Side-chain changes in a minibinder against a Helicobacter methyltransferase

The target is an FkbM family methyltransferase from Helicobacter.

Target sequence: MKKEDVVTLKLTDEDVEYKMYLPFKETDYIQKIVNETKQPYEYDMLQAMLQRIPKGGVVLDVGMNIANHSLFLAANGYKVFSFEANPKMSAIAKKSIALNGFENKIKVYEMGVSNREEVAHFAEEIPYNYGAMSLTQGAPSSAGGGKLQAPRRP

Starting binder sequence: MEFKKITIAQLMDIVLDNLKKGDKGLAIKITAENPDGQEVKFFSNEGVEKLDPNDEEDIKKREEIIKEFDEKFNSVFDLPKVSWEDFFD

Here is the predicted structure of the unmutated complex.
Amino acid sequence: MKKEDVVTLKLTDEDVEYKMYLPFKETDYIQKIVNETKQPYEYDMLQAMLQRIPKGGVVLDVGMNIANHSLFLAANGYKVFSFEANPKMSAIAKKSIALNGFENKIKVYEMGVSNREEVAHFAEEIPYNYGAMSLTQGAPSSAGGGKLQAPRRP
Amino acid sequence: MEFKKITIAQLMDIVLDNLKKGDKGLAIKITAENPDGQEVKFFSNEGVEKLDPNDEEDIKKREEIIKEFDEKFNSVFDLPKVSWEDFFD
């Protein structure tokens, strides 16, 4: 892990400080934004979430990607259950979690969510800044024309 | 490469089995991609209390919670585009 790929987020509004591992900060949409702003991606939404979730609550982060939302929530005292099907994204997320010592706050599950239990094929060249795939080619679906019956999250 | 996927029921089973005494205020944030390739977002801040797996009332409550979250998740397919502003003031 290169030190130049680690950024520190100092968030004065919340009075928290934490680190993120951004190995693809020059090409990945989310990582580029975090690197440029030194703020989490979707910061306004995260601040709104803090206002609507009871202090010390539990949050499910489905489609965690590189743990952008999970890290922010953990830094603010929440327990998080995080789901990400793409092992490349979860590997990045786990390094960030370790950098902050958040292993006891964030539990990572390397799986996505769909309307059926299955193994989905990941298209190698699709860039994912949302962190999950909802499409599957191995689904036991019927002859219906809708081969895309998976939920919007994998 | 293949990725593991589970149902909402299986996800909720995992979460509900891992809640501890005093855990409250369960919220869910979902970021998904619809069939058109558009990002879809979902947020719910419904609370969930620790449930006793041997109590008949809590078994029914667990089933209702799983059904409710499953219905909310599947509703994302009925929305052509959802943004976070639709869930927050």
């Amino acid at each position: 892990m290169k030190k130049e790929d680690v950024v520190t987020l100092k968030l004065t509004d919340e009075d928290v400080e934490y680190k993120m591992y951004l190995p693809f900060k020059e090409t990945d949409y989310i990582q580029k934004i975090v690197n440029e702003t030194k703020q989490p991606y979707e910061y306004d939404m995260l601040q709104a979430m803090l206002q609507r979730i009871p202090k010390g609550g539990v949050v499910l982060d489905v489609g965690m990607n590189i743990a952008n939302h999970s890290l922010f929530l953990a830094a603010n005292g929440y327990k998080v259950f995080s789901f990400e099907a793409n092992p490349k994204m979860s590997a990045i997320a786990k390094k960030s979690i370790a950098l902050n010592g958040f292993e006891n706050k964030i539990k990572v599950y390397e799986m996505g969510v769909s309307n059926r239990e299955e193994v989905a094929h990941f298209a190698e060249e699709i860039p994912y800044n949302y962190g999950a795939m909802s499409l599957t080619q191995g689904a036991p679906s019927s002859a219906g024309g809708g081969k895309l019956q998976a939920p919007r999250r994998p | 490469m293949e990725f593991k996927k589970i149902t909402i029921a299986q996800l909720m089973d995992i979460v509900l089995d891992n809640l501890k005494k005093g855990d409250k205020g369960l919220a869910i944030k979902i970021t998904a991609e619809n069939p058109d390739g558009q990002e879809v977002k979902f947020f719910s801040n419904e609370g969930v209390e620790k449930l006793d797996p041997n109590d008949e009332e809590d078994i029914k409550k667990r089933e209702e919670i799983i059904k409710e979250f499953d219905e909310k998740f599947n509703s994302v397919f009925d929305l052509p585009k959802v943004s976070w502003e639709d869930f927050f003031d």

All structures and binding outcomes here are in silico predictions, not measurements.

When D23→Y/E39→Y is modeled, the complex with the target is greatly destabilized. In the starting binder, loop residue D23 rests against target V58 and forms a salt bridge with target K79, while E39, on the second strand, lies near the like charge of target E42. Tyrosines would remove both the attraction and the repulsion while adding bulk. The mutant cannot be placed reliably on the target, and neither change can be blamed alone. The starting design remains the incumbent, the best design so far.

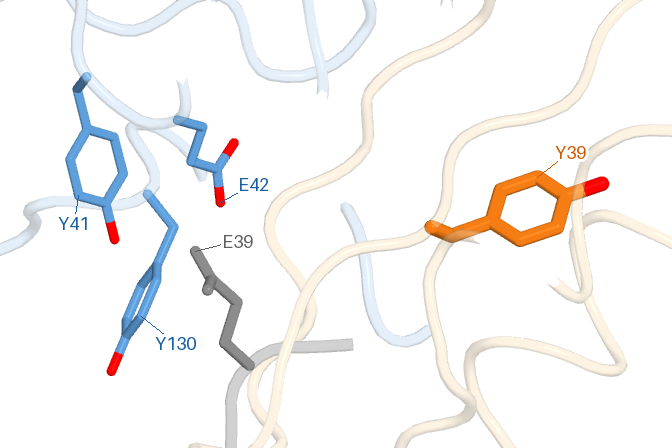
E39→Y is overlaid on the earlier pose near target Y41, E42 and Y130, with the old side chain gray, the new one orange and target residues blue. In every panel, a dashed line is a polar contact in that particular model; the description keeps to bonds found in a majority of the models.

For the binder carrying V40→D, the predicted association with the target is disfavored relative to the incumbent. V40, on the second strand, has no steady partner. In a shifted pose, the aspartate meets target M45 and E42, bringing two negative charges together. Their repulsion probably outweighs the added contact, and valine stays.

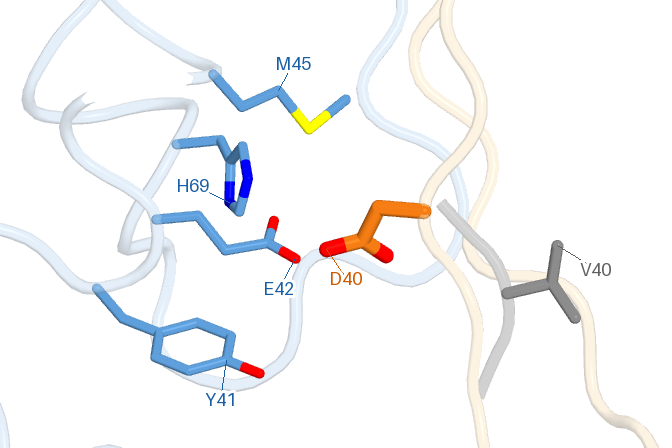
V40→D is shown with target Y41, E42, M45 and H69, the old binder overlaid on the new pose.

The I8→M/K29→I mutant is predicted to form a tighter complex than the incumbent. Position 8, in the binder's first helix, touches target V113 with either side chain. On the first strand, K29→I gives up a salt bridge to target D61 and a hydrogen bond to the backbone of G63, but gains packing against target M49 and V59. Its backbone hydrogen bonds to target L60 and V62 survive. A branched, nonpolar residue plausibly suits both the strand and these neighbors. However, the changes arrive together, and the shifted pose adds salt bridges from binder K5 and D70 to target E118 and R116, respectively, so the credit cannot be divided. Both changes are carried forward.

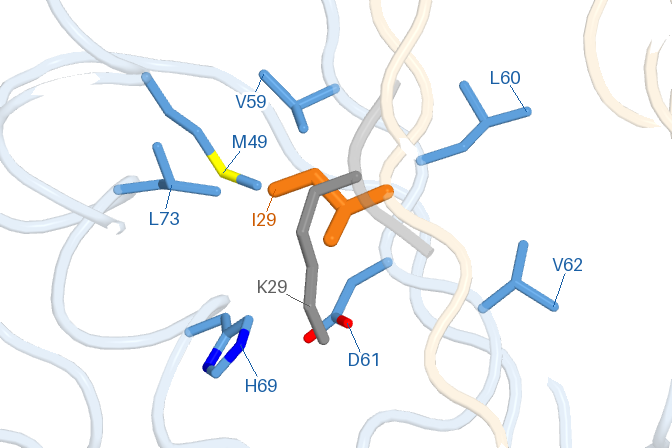
K29→I is shown among target M49, V59, L60, D61, V62, H69 and L73.

The I28→K mutant is predicted to be a far weaker binder than the incumbent. I28, on the first strand, lies against target L60 and V62. No dependable pose emerges for the mutant, but a likely cost is stripping water from a charged amine between two hydrocarbon side chains. Isoleucine is retained.

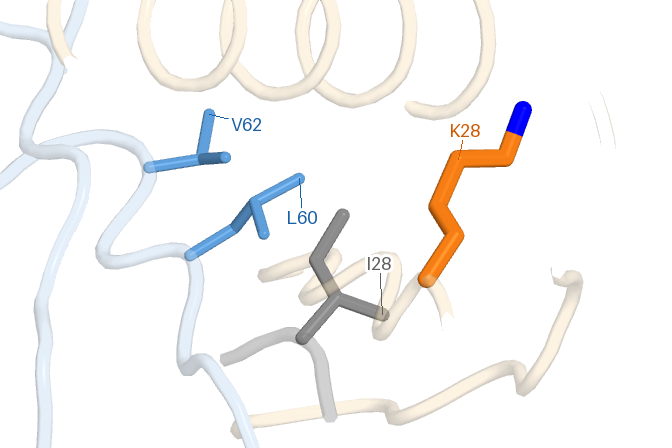
I28→K is overlaid on the earlier pose beside target L60 and V62.

Once D23→E/D70→I is introduced, the design is expected to bind more weakly. The longer acid at loop position 23 preserves the contact with target V58 and the salt bridge to K79. In the binder's second helix, D70 had paired with target R116, whereas isoleucine finds no lasting partner. Binder N18 also loses a hydrogen bond to target K107, and binder F73 and F77 leave target S114. The missing salt bridge is a reasonable suspect, though neither change is tested alone. Both are dropped.

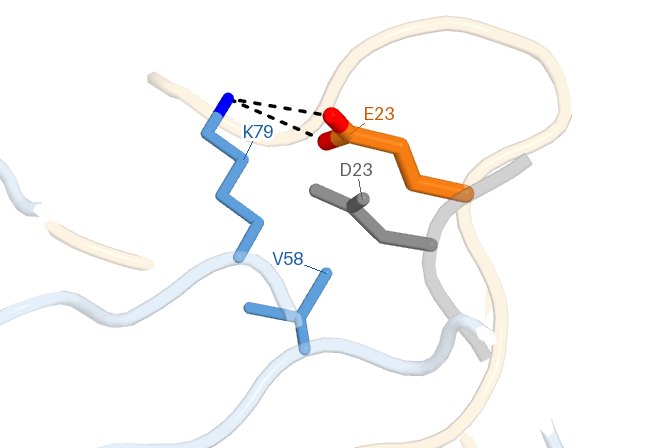
D23→E is shown with target V58 and K79, the old binder overlaid on the new pose.

When K4→Q is modeled, the stability of the complex is essentially unaffected. In the binder's N-terminal loop, either residue leans on target M111 and shares a backbone hydrogen bond with target G112. The positive charge therefore seems dispensable, but with nothing gained, the incumbent keeps K4.

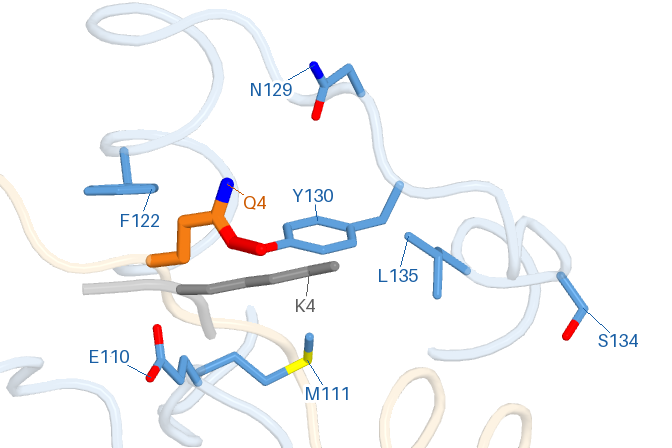
K4→Q is shown with target residues including E110, M111, F122 and Y130.

For the binder carrying L19→R, the computed association is strongly disfavored relative to the incumbent. L19, in the loop after the first helix, makes a nonpolar contact with target V58. The mutant has no trustworthy pose to inspect, but a valine offers nothing to compensate arginine's charge, which may explain the loss. Leucine stays.

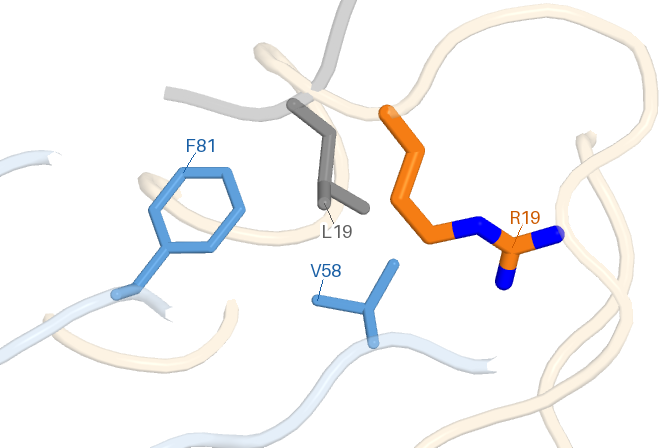
L19→R is shown beside target V58 and F81.

The complex between the target and the N45→K mutant is predicted to be tighter than that of the incumbent. N45, on the second strand, has no persistent contact in the incumbent, and lysine only grazes target P54. As the pose adjusts, binder K24 gains a backbone hydrogen bond to target G56, while other contacts lapse, including the salt bridge from binder K5 to target E118. The contacts do not clearly explain the improvement. K45 joins the incumbent.

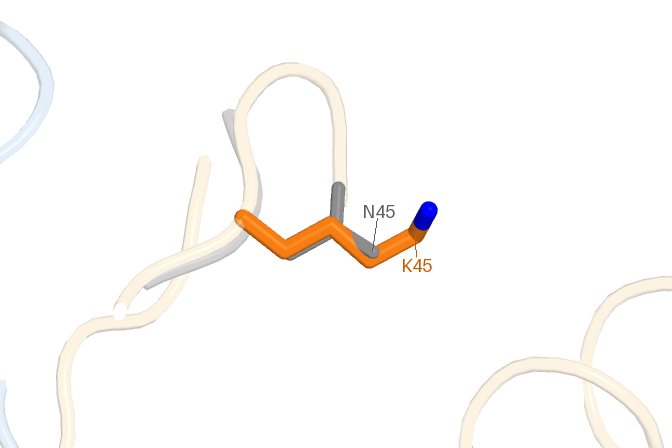
N45→K is shown with no target residue near enough to draw.

The F3→E mutant is computed to be a much weaker binder than the incumbent. The ring of F3, in the N-terminal loop, covers target A85, N86 and P87. Glutamate holds none of these contacts, and binder V15 also parts from target F83. The broad ring probably anchors this end of the chain, whereas a carboxylate prefers water. F3 is kept.

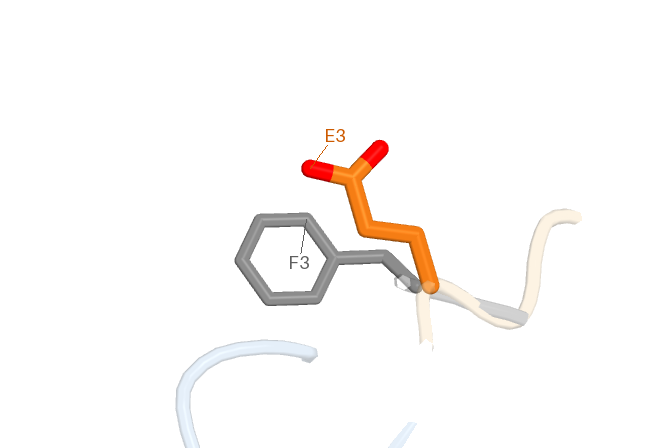
F3→E is shown with the old binder overlaid on the new pose and no target residue within drawing range.

Once K4→I is introduced, the design becomes a weaker binder in the prediction. Like lysine and glutamine, isoleucine touches target M111 and keeps the backbone bond to G112, so these contacts do not account for the difference. The pose shifts, adding some packing but breaking the bond between binder K24 and target G56, among other contacts. This loop position may prefer a flexible, polar-tipped side chain to a branched hydrocarbon. The incumbent stands.

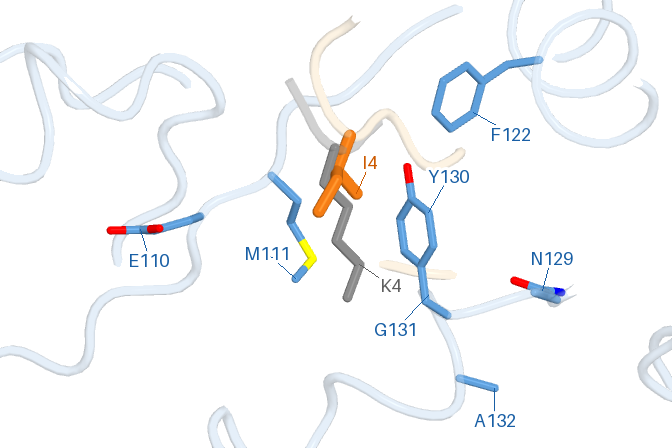
K4→I is shown with target residues including E110, M111, F122 and N129.

When L11→M/A27→Q is modeled, the complex is sharply destabilized. In the first helix, methionine keeps leucine's contacts with target F83 and V113 and also reaches L60 and V62. On the first strand, glutamine keeps alanine's backbone bonds and its contact with target I53, and adds target V59. Yet binder I28, V40 and F42 lose their contacts with target V62, M45 and M49, respectively. The longer side chains may wedge the surfaces apart, although their separate effects are unknown. Neither is adopted.

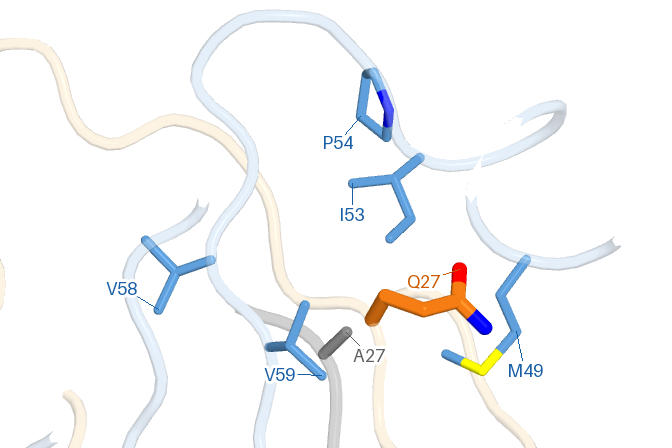
A27→Q is shown among target M49, I53, P54, V58 and V59.

For the binder carrying T31→N, the predicted association is heavily disfavored relative to the incumbent. T31 continues the first strand's backbone pairing through a hydrogen bond with target V62. Asparagine loses that bond and merely brushes V62, while binder V15 and F73 lose hold of target F83 and V113. Threonine branches at its β-carbon and favors extended strands more than asparagine does, so the pairing may fray without it. T31 remains.

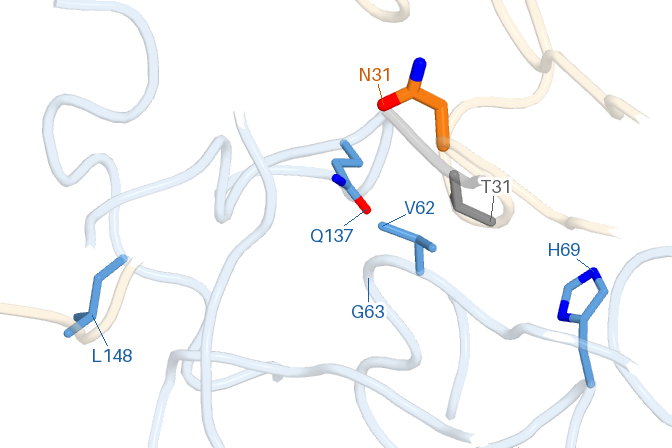
T31→N is shown with target V62, G63, H69, Q137 and L148.

The complex between the target and the K20→E mutant is expected to hold together more tightly than that of the incumbent. Binder K20, in the loop after the first helix, makes only glancing contact with target K79, another positive residue. Glutamate forms a salt bridge with it, and binder K24 gains a backbone hydrogen bond to target G57. Replacing a like charge with an opposite one is the probable benefit, and E20 is carried forward.

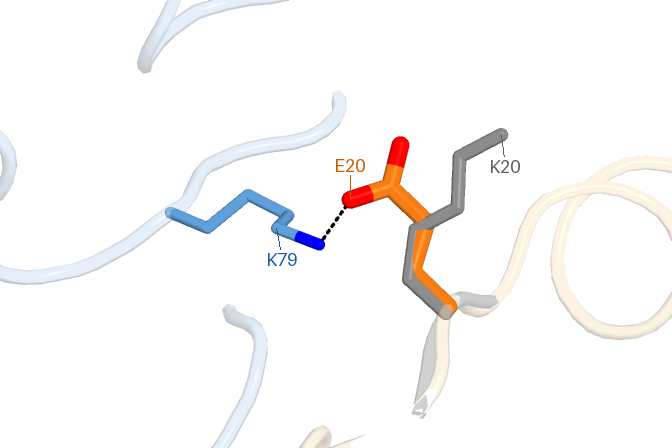
K20→E is shown beside target K79, the old binder overlaid on the new pose.

The E20→P mutant is predicted to be a far weaker binder than the incumbent. Proline touches target V58 and K79 but cannot form a salt bridge. Binder D23 also loses its bridge to K79, and binder K24 its backbone bonds to target G56 and G57. Beyond removing a charge, the rigid ring probably distorts the surrounding loop. Glutamate is retained.

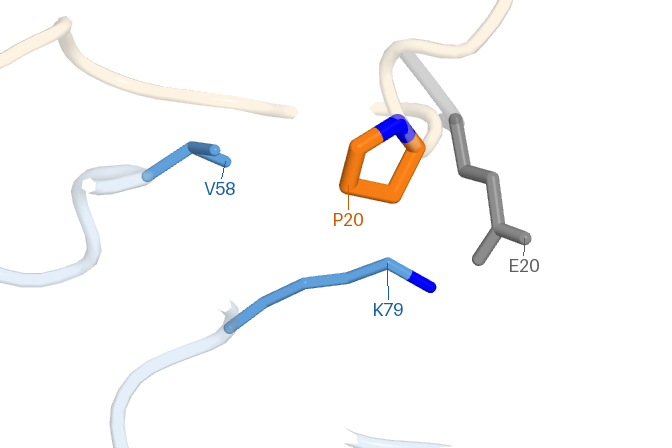
E20→P is shown with target V58 and K79, the old binder overlaid on the new pose.

Once E2→N is introduced, predicted binding becomes neither appreciably tighter nor weaker. Neither residue engages the target steadily from this spot near the binder's N-terminus, which fits the neutral result, although binder F73 loses contact with target N115. E2 stays.

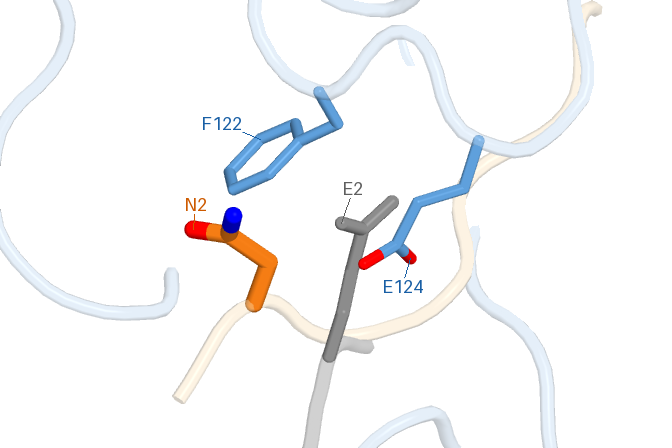
E2→N is shown near target F122 and E124, the old binder overlaid on the new pose.

The best design overall carries I8→M/K20→E/K29→I/N45→K. It is predicted to bind far better than the starting design, and its interface is modeled with confidence.

Final binder sequence: MEFKKITMAQLMDIVLDNLEKGDKGLAIIITAENPDGQEVKFFSKEGVEKLDPNDEEDIKKREEIIKEFDEKFNSVFDLPKVSWEDFFD

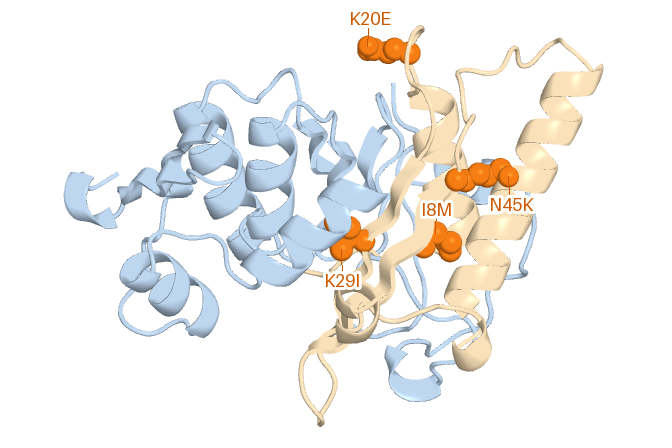
The final complex shows the target in pale blue and the binder in pale orange, with side chains that differ from the start as orange spheres.

The predictions favor a binder whose first strand pairs, backbone to backbone, with target V58, L60 and V62. That strand does best with compact or β-branched residues: A27, I28, I29 and T31, with the caveat that positions 27 and 29 were changed only alongside others. Nonpolar packing surrounds it, with binder L11 and V15 on target F83, binder L19 on target V58, and the aromatic ring of binder F3 on target A85 and N86. Acidic residues at binder positions 20 and 23 complement target K79. Binder position 4 accepts lysine or glutamine, and lysine is favored at 45 for reasons that remain unclear.

The predictions disfavor charge at the binder's nonpolar positions 3, 19 and 28, an acid at 40 beside target E42, and isoleucine at 4. They also argue against lengthening the side chains at 11 and 27 together, and against residues that cost backbone hydrogen bonds, such as proline at 20 and asparagine at 31.